# Editing a minibinder against a bacterial DUF192 protein

The target was a bacterial DUF192 domain-containing protein, possibly just one domain of it. Its binding site comprised an exposed strand edge, a helix bearing nonpolar side chains and a phenylalanine-rich loop.

Target sequence: MKLINKTSGKVLVENLEVADSFFTRMKGLLGRNNLPEGEGLHIIPCNDIHTFFMKFEFDAIFIDKKNIIRGLVENMQPGKVKFCFPAHSVIELCKGSISKTDTRLGDEVQFIIKS

Starting minibinder, 74 residues: GNVIDLDDAESIAAESVKETTERGVTMATATLRVRARGQEYILNLIFPKEEQKAIFRSIRNLRGDPESFDRFLN

The two are predicted to dock like this:
Amino acid sequence: MKLINKTSGKVLVENLEVADSFFTRMKGLLGRNNLPEGEGLHIIPCNDIHTFFMKFEFDAIFIDKKNIIRGLVENMQPGKVKFCFPAHSVIELCKGSISKTDTRLGDEVQFIIKS
Amino acid sequence: GNVIDLDDAESIAAESVKETTERGVTMATATLRVRARGQEYILNLIFPKEEQKAIFRSIRNLRGDPESFDRFLN
Repeated sequence: MKLINKTSGKVLVENLEVADSFFTRMKGLLGRNNLPEGEGLHIIPCNDIHTFFMKFEFDAIFIDKKNIIRGLVENMQPGKVKFCFPAHSVIELCKGSISKTDTRLGDEVQFIIKS
Repeated sequence: GNVIDLDDAESIAAESVKETTERGVTMATATLRVRARGQEYILNLIFPKEEQKAIFRSIRNLRGDPESFDRFLN
């Protein structure tokens, strides 16, 4: 699955994993030492992130049910909790991805499923 | 925008903790009442149960109401 910023036309995530079960949502990126370039995790349903015991920084995008970006976090630090009340899900992706793609609040994202 | 950091909360209170076990792993879902920017929010954090005390101590030291967190640290 690929994630595109539909508003800008730029690719946000080349290989997007989905975390939609209790176990995968709670695990998130926990236990990983990095997130490789082009990789990302879509956590759904979710409107918060915490980084207790995380080993690396990442970017996070909060989206609502209409795939509109409602919150942006660049360089999420360890030991933090952030939430975005209007959001329905979170995309965790490589640090610097928001800046590199010029992604802004109100942009629409698109999920591309290859068959 | 719409992102709130708990570092900036006016107050945080722990309301409840529910436990769920799946695949031999026990996870906790903590319900927190957060006041920020003059508004009240319900936040549900999910984490491994064995980490609850460390996480709750960190949040309590930040902006947490000690009495609400202490009932889950006994």

All structures and binding effects described here were computed, not measured.

Residues below belong to the binder unless identified as the target's. In the starting model, residues 2–7 ran along target residues 80–86. The binder's three strands covered target helix residues F22, F23 and M26, with the third also crossing target D48 and H50. Its first helix lay against target F52 and F53.

## The target's aromatic loop and neighbouring strands

The first candidate combined S58R and F72Y, and predicted affinity stayed about level with the starting design. In the first helix, R58 kept serine's contact with target F52 and added a hydrogen bond to the backbone of target G79, while V25 lost target F23. Position 72, in the second helix, made no lasting contact. An exposed hydrogen bond competes with water, which may explain the lack of benefit. Neither edit was kept.

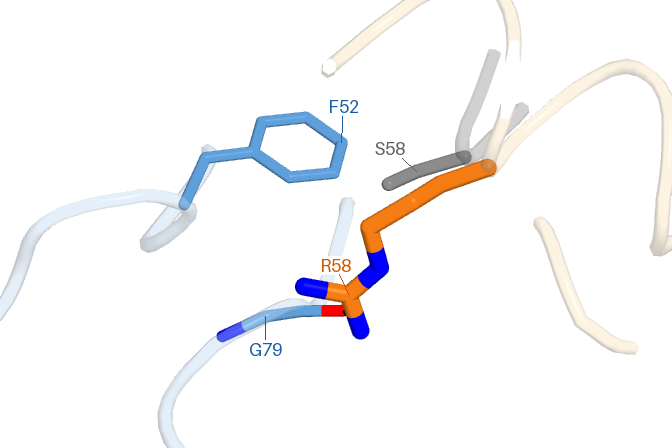
S58R beside target F52 and G79, with the old side chain gray, the new one orange and target residues blue. Dashes in these pictures mark polar contacts in a single prediction; some don't hold up in repeat predictions, and the text doesn't count them.

With E22K in the first strand and L45H in the third, predicted affinity decreased. K22 settled against target F22, and H45 traded leucine's packing on target V81 for hydrogen bonds to target D48 and H50. Next door, I46 lost its backbone hydrogen bond to target H50. The new polar contacts may not have repaid those they displaced, and the pair was dropped.

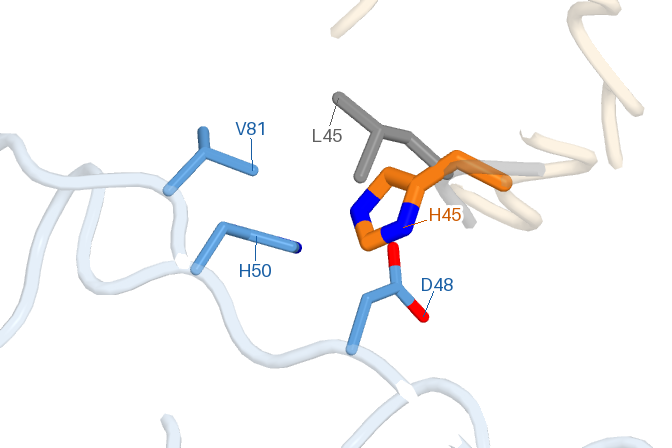
L45H with target D48, H50 and V81.

E51D, alone in the first helix, was predicted to bind better. Aspartate kept glutamate's charge and its contact with target F53, while M27 gained target F23 and P48 gained target M26. The shorter side chain perhaps let the binder sit closer to the target helix. This became the best design so far.

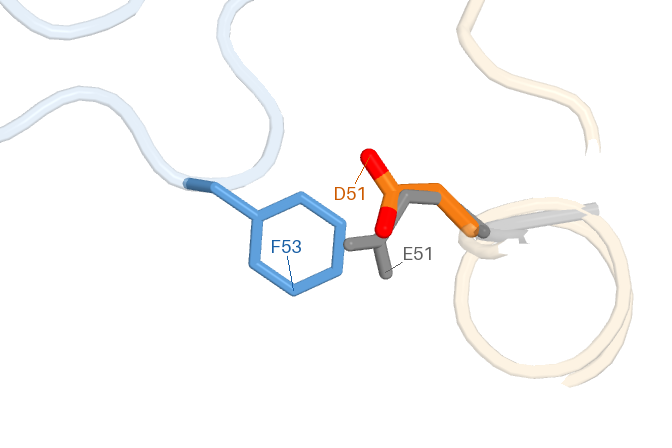
E51D next to target F53.

## Where the binder's third strand meets its first helix

The next candidate carried I46F, F47Q and D51G, and its predicted affinity was lower. F46 held target M26 and the backbone hydrogen bond but lost target F22. Position 47 remained marginal, G51 scarcely reached target F53, and P48 lost target M26. Thinner packing on both helix and loop was a plausible cause, and the edits were discarded.

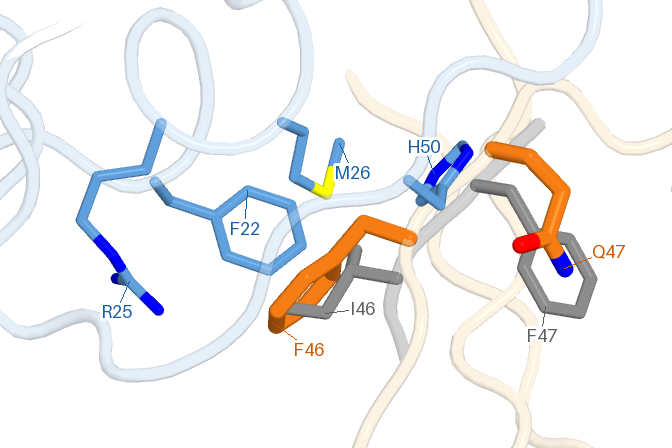
I46F and F47Q among target F22, R25, M26 and H50.

Predicted affinity increased with N44Q and D51H. Position 44 only grazed target D48, before and after. H51 still lay against target F53, which gained A54 as a partner and lost I55. A histidine ring may suit that phenylalanine better than a carboxylate does, although the edits were not tested separately. Both entered the best design so far.

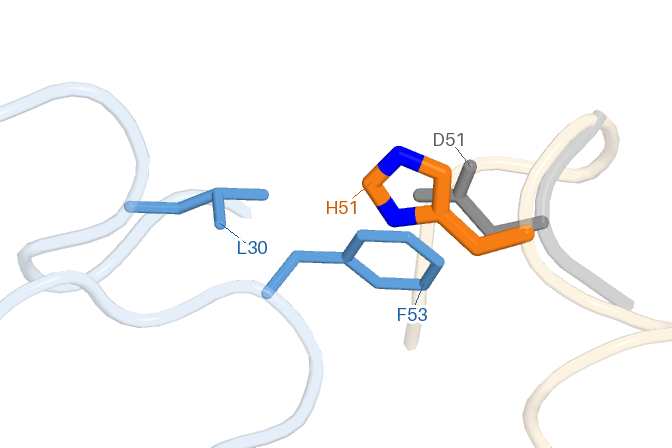
D51H near target L30 and F53.

A candidate pairing L45D with P48Y was predicted to bind worse. Y48 touched target M26 and L30, as proline had. D45, however, gave up packing on target V81 and placed a negative charge near target D48. Repulsion and lost nonpolar contact offered the likeliest explanation, and neither edit was retained.

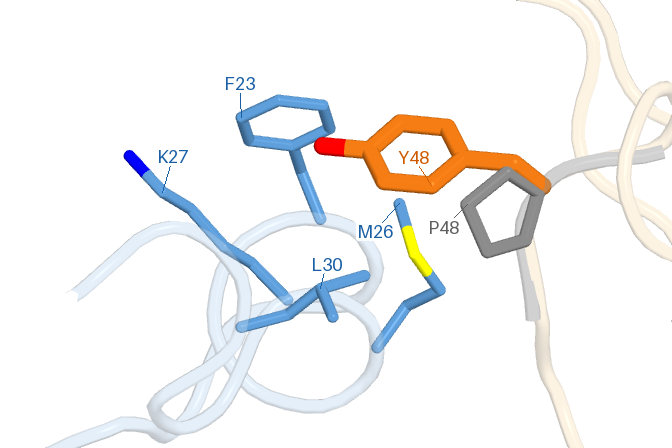
P48Y with target F23, M26, K27 and L30.

## The binder's loops and the target's aromatic patches

R63N, in the loop after the first helix, left predicted affinity essentially unchanged. Neither side chain engaged the target steadily, and L6 losing its contact with target F83 had no evident cost. The best design so far stayed as it was.

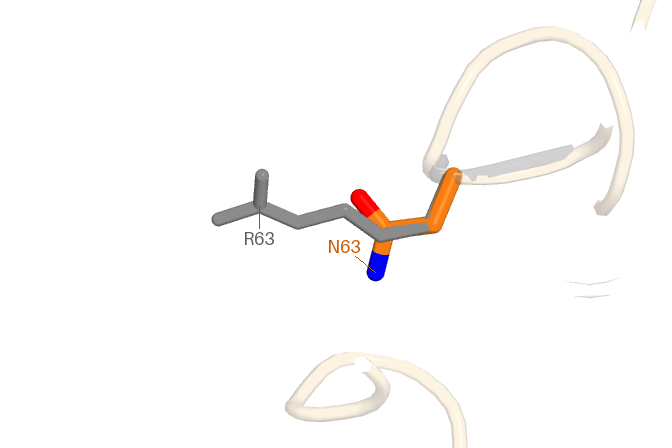
R63N, with no target residue close enough to draw.

Predicted affinity decreased sharply with D7N and A54K. In the N-terminal loop, neutral N7 could not maintain aspartate's salt bridge to target K80. K54 still touched target F53, but I46 lost target F22 and M26, and M27 lost target F23, despite new contacts from E22, V25 and L45. The missing charge pair, a shift forced by the long lysine, or both could have been responsible. The candidate was rejected.

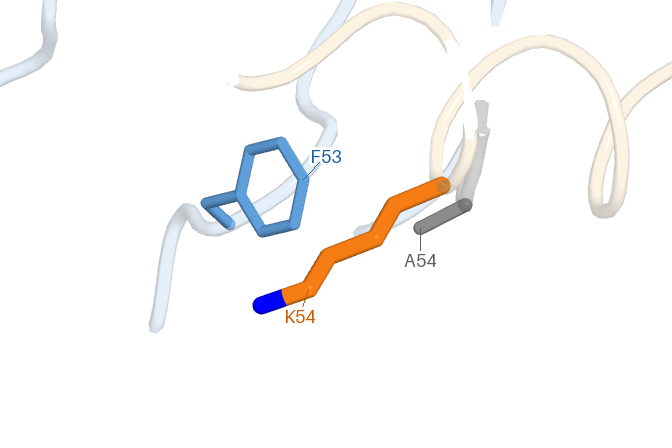
A54K beside target F53.

T20S with I46Q gave lower predicted affinity. In the first strand, the smaller S20 hardly reached target F22, against which threonine had rested. Q46 preserved the backbone hydrogen bond to target H50 but lost isoleucine's packing on target F22 and M26, and neighbouring contacts rearranged. Both edits removed nonpolar surface facing the target helix, which probably mattered, and both were dropped.

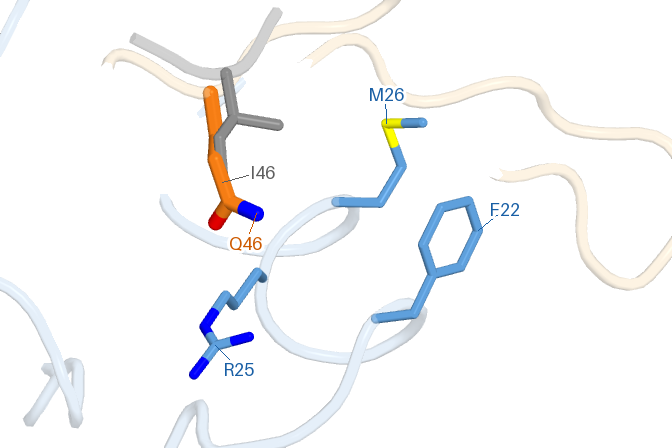
I46Q facing target F22, R25 and M26.

The combination of P48L, F56L and R63N was predicted to bind better. At the end of the third strand, L48 kept target M26 but released target L30, while positions 56 and 63 stayed off the interface. I55 regained target F53 and I59 reached target F52, although L6, R23 and L43 lost contacts. The first helix may have seated more snugly. Since R63N alone had been neutral, one or both leucines seemed the likelier source. All three edits were carried forward.

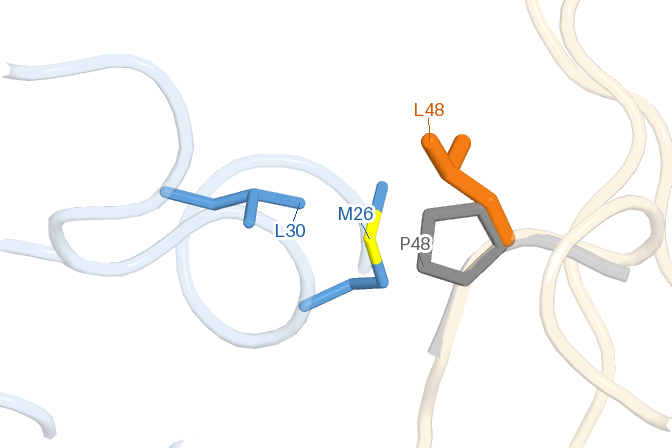
P48L alongside target M26 and L30.

With I46M and I59L, predicted affinity was similar to that of the new best design so far. M46 retained isoleucine's contacts and also reached target R25, while L59 stayed on target F52. Flexible, nonpolar methionine apparently fitted where phenylalanine and glutamine had lost packing, but the pair was not adopted.

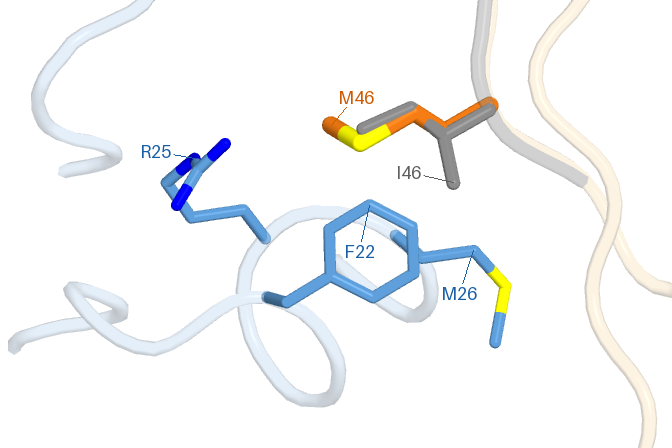
I46M facing target F22, R25 and M26.

I55F, in the middle of the first helix, decreased predicted affinity. The ring kept target F52 but touched target H50 in place of target F53. A54 and I59 also lost their hold on that target loop, suggesting that the extra bulk pushed the helix away. Isoleucine was retained.

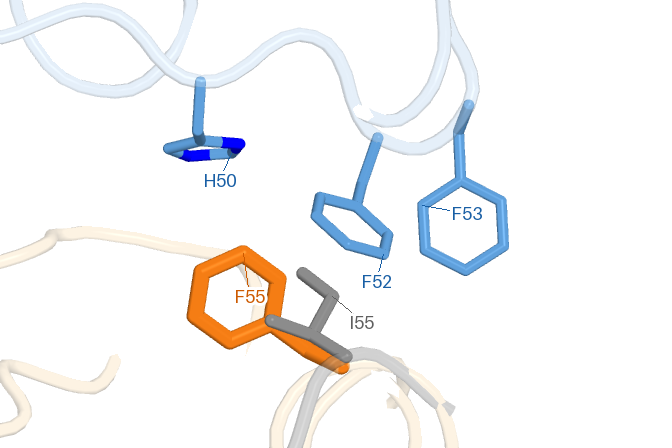
I55F among target H50, F52 and F53.

R60K made no appreciable difference to predicted affinity. This first-helix position remained positively charged and without stable target contact, so the interface had little reason to respond. The edit was not kept.

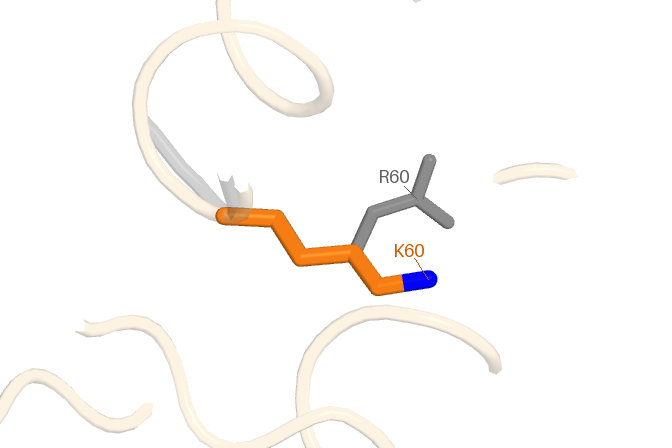
R60K, with no target residue near enough to show.

## Along the target's strand edge and beyond

Predicted affinity held steady with D5L and E22M. L5 exchanged aspartate's salt bridge to target K82 for packing along target K80 and K82, and V3 gained target C84. Position 22 remained peripheral. Lysine has a long hydrocarbon stem, so nonpolar contact may have compensated for the lost charge pair. Neither edit was adopted.

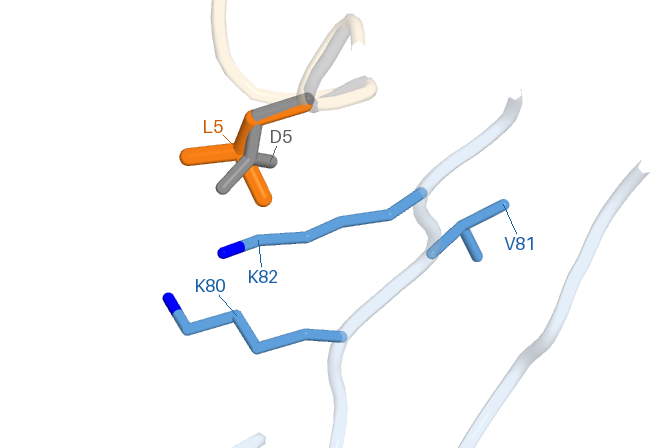
D5L with target K80, V81 and K82.

The candidate bearing L6N, H51Y and I55T was predicted to bind far worse. Previously, L6 had packed against target V81 and shared a backbone hydrogen bond with it, while H51 and I55 had covered the target's aromatic loop. The edited binder could not be placed reliably, so no new contacts could explain the result. Making two nonpolar anchors polar was one possible cause. The candidate was discarded.

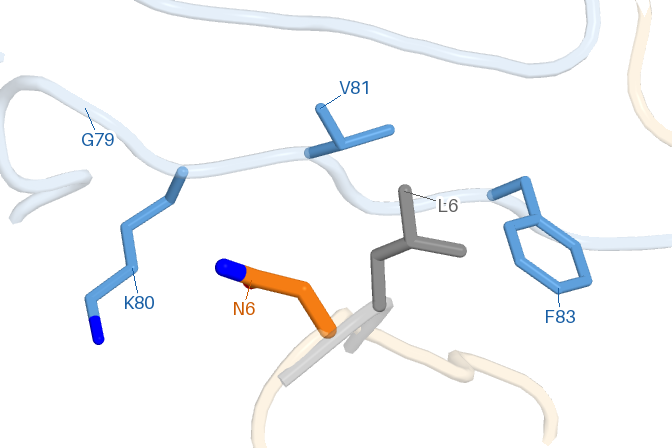
L6N with target G79, K80, V81 and F83.

## The binder's sheet and the target's strands

R33K, in the second strand, was predicted to bind about equally well. Neither residue made persistent target contact, and R23 returning to target F23 brought no clear benefit. Arginine stayed.

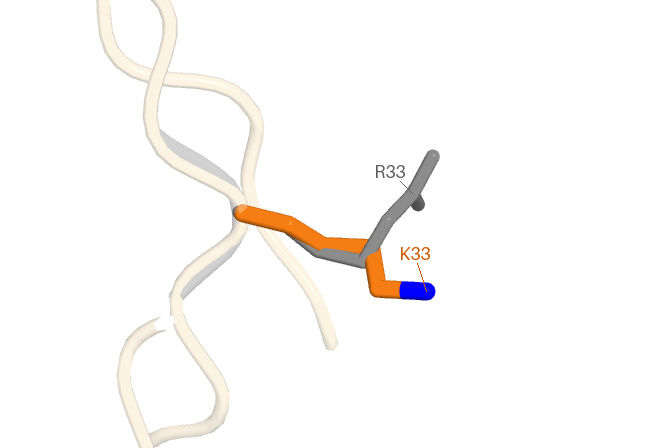
R33K, with no target residue within drawing range.

Predicted affinity was lower with Y41D and S58Q. In the third strand, tyrosine had spanned target F83 and F85, whereas D41 reached only the latter. I4 and Q39 gained target F85, and D5 lost its packing on target K82. Q58 still touched target F52, and that position had earlier tolerated arginine, so the missing aromatic ring was the more probable cause. The pair was dropped.

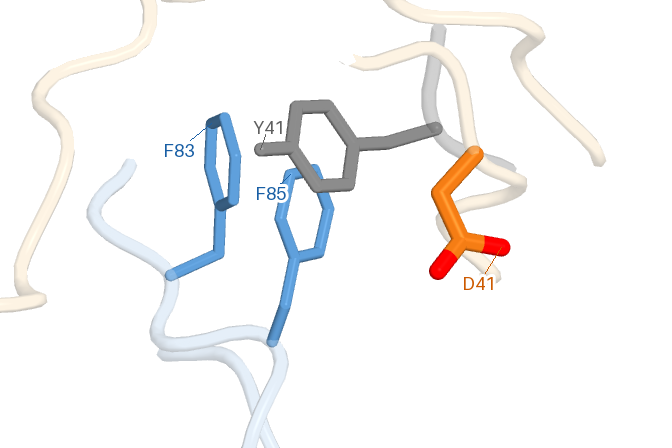
Y41D beside target F83 and F85.

L45I left predicted affinity about the same. Isoleucine only brushed target D48, H50 and V81, while L6 gained target F83 and L43 gained target D48. Given the candidates containing histidine and aspartate here, staying nonpolar may have mattered more than tight packing on target V81. Leucine was kept.

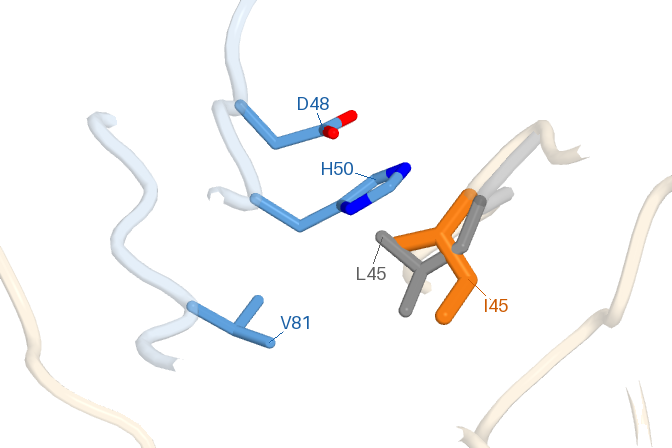
L45I with target D48, H50 and V81.

## The whole interface

The best design overall carried N44Q, P48L, E51H (by way of E51D), F56L and R63N. It was predicted to bind far better than the starting design, with a confidently modelled interface.

Final sequence: GNVIDLDDAESIAAESVKETTERGVTMATATLRVRARGQEYILQLIFLKEHQKAILRSIRNLNGDPESFDRFLN

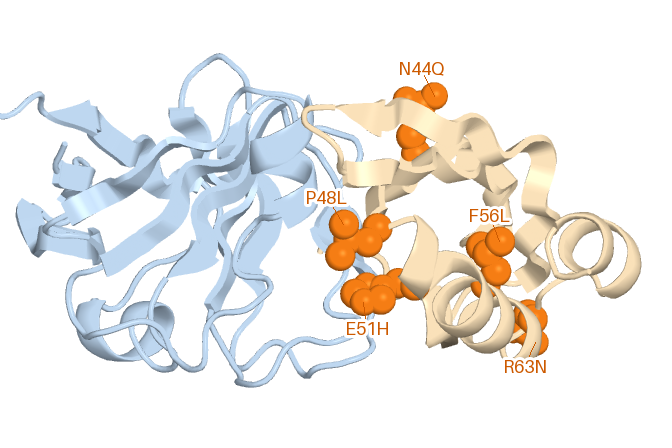
The final complex, with the target pale blue, the binder pale orange and side chains that differ from the start as orange spheres.

Along the strand edge, the predictions favored backbone pairing of I4 and L6 with target F83 and V81, supported by nonpolar V3, aromatic Y41 and an acid at position 7 facing target K80. The salt bridge from position 5 appeared replaceable.

Against the target helix, they favored nonpolar surface from T20, V25, M27 and L48, with isoleucine or methionine at position 46 and its backbone bonded to target H50. Nearby, position 45 suited leucine or isoleucine. Against target F52 and F53, they favored a close-fitting helix presenting H51, small A54, and aliphatic residues at 55 and 59.

The clearest thing to avoid was a bulky ring at position 55. Evidence from combined edits also argued against an acid near target D48, glycine at 51, lysine at 54, and polar replacements for the nonpolar anchors at 6, 45, 46 and 55.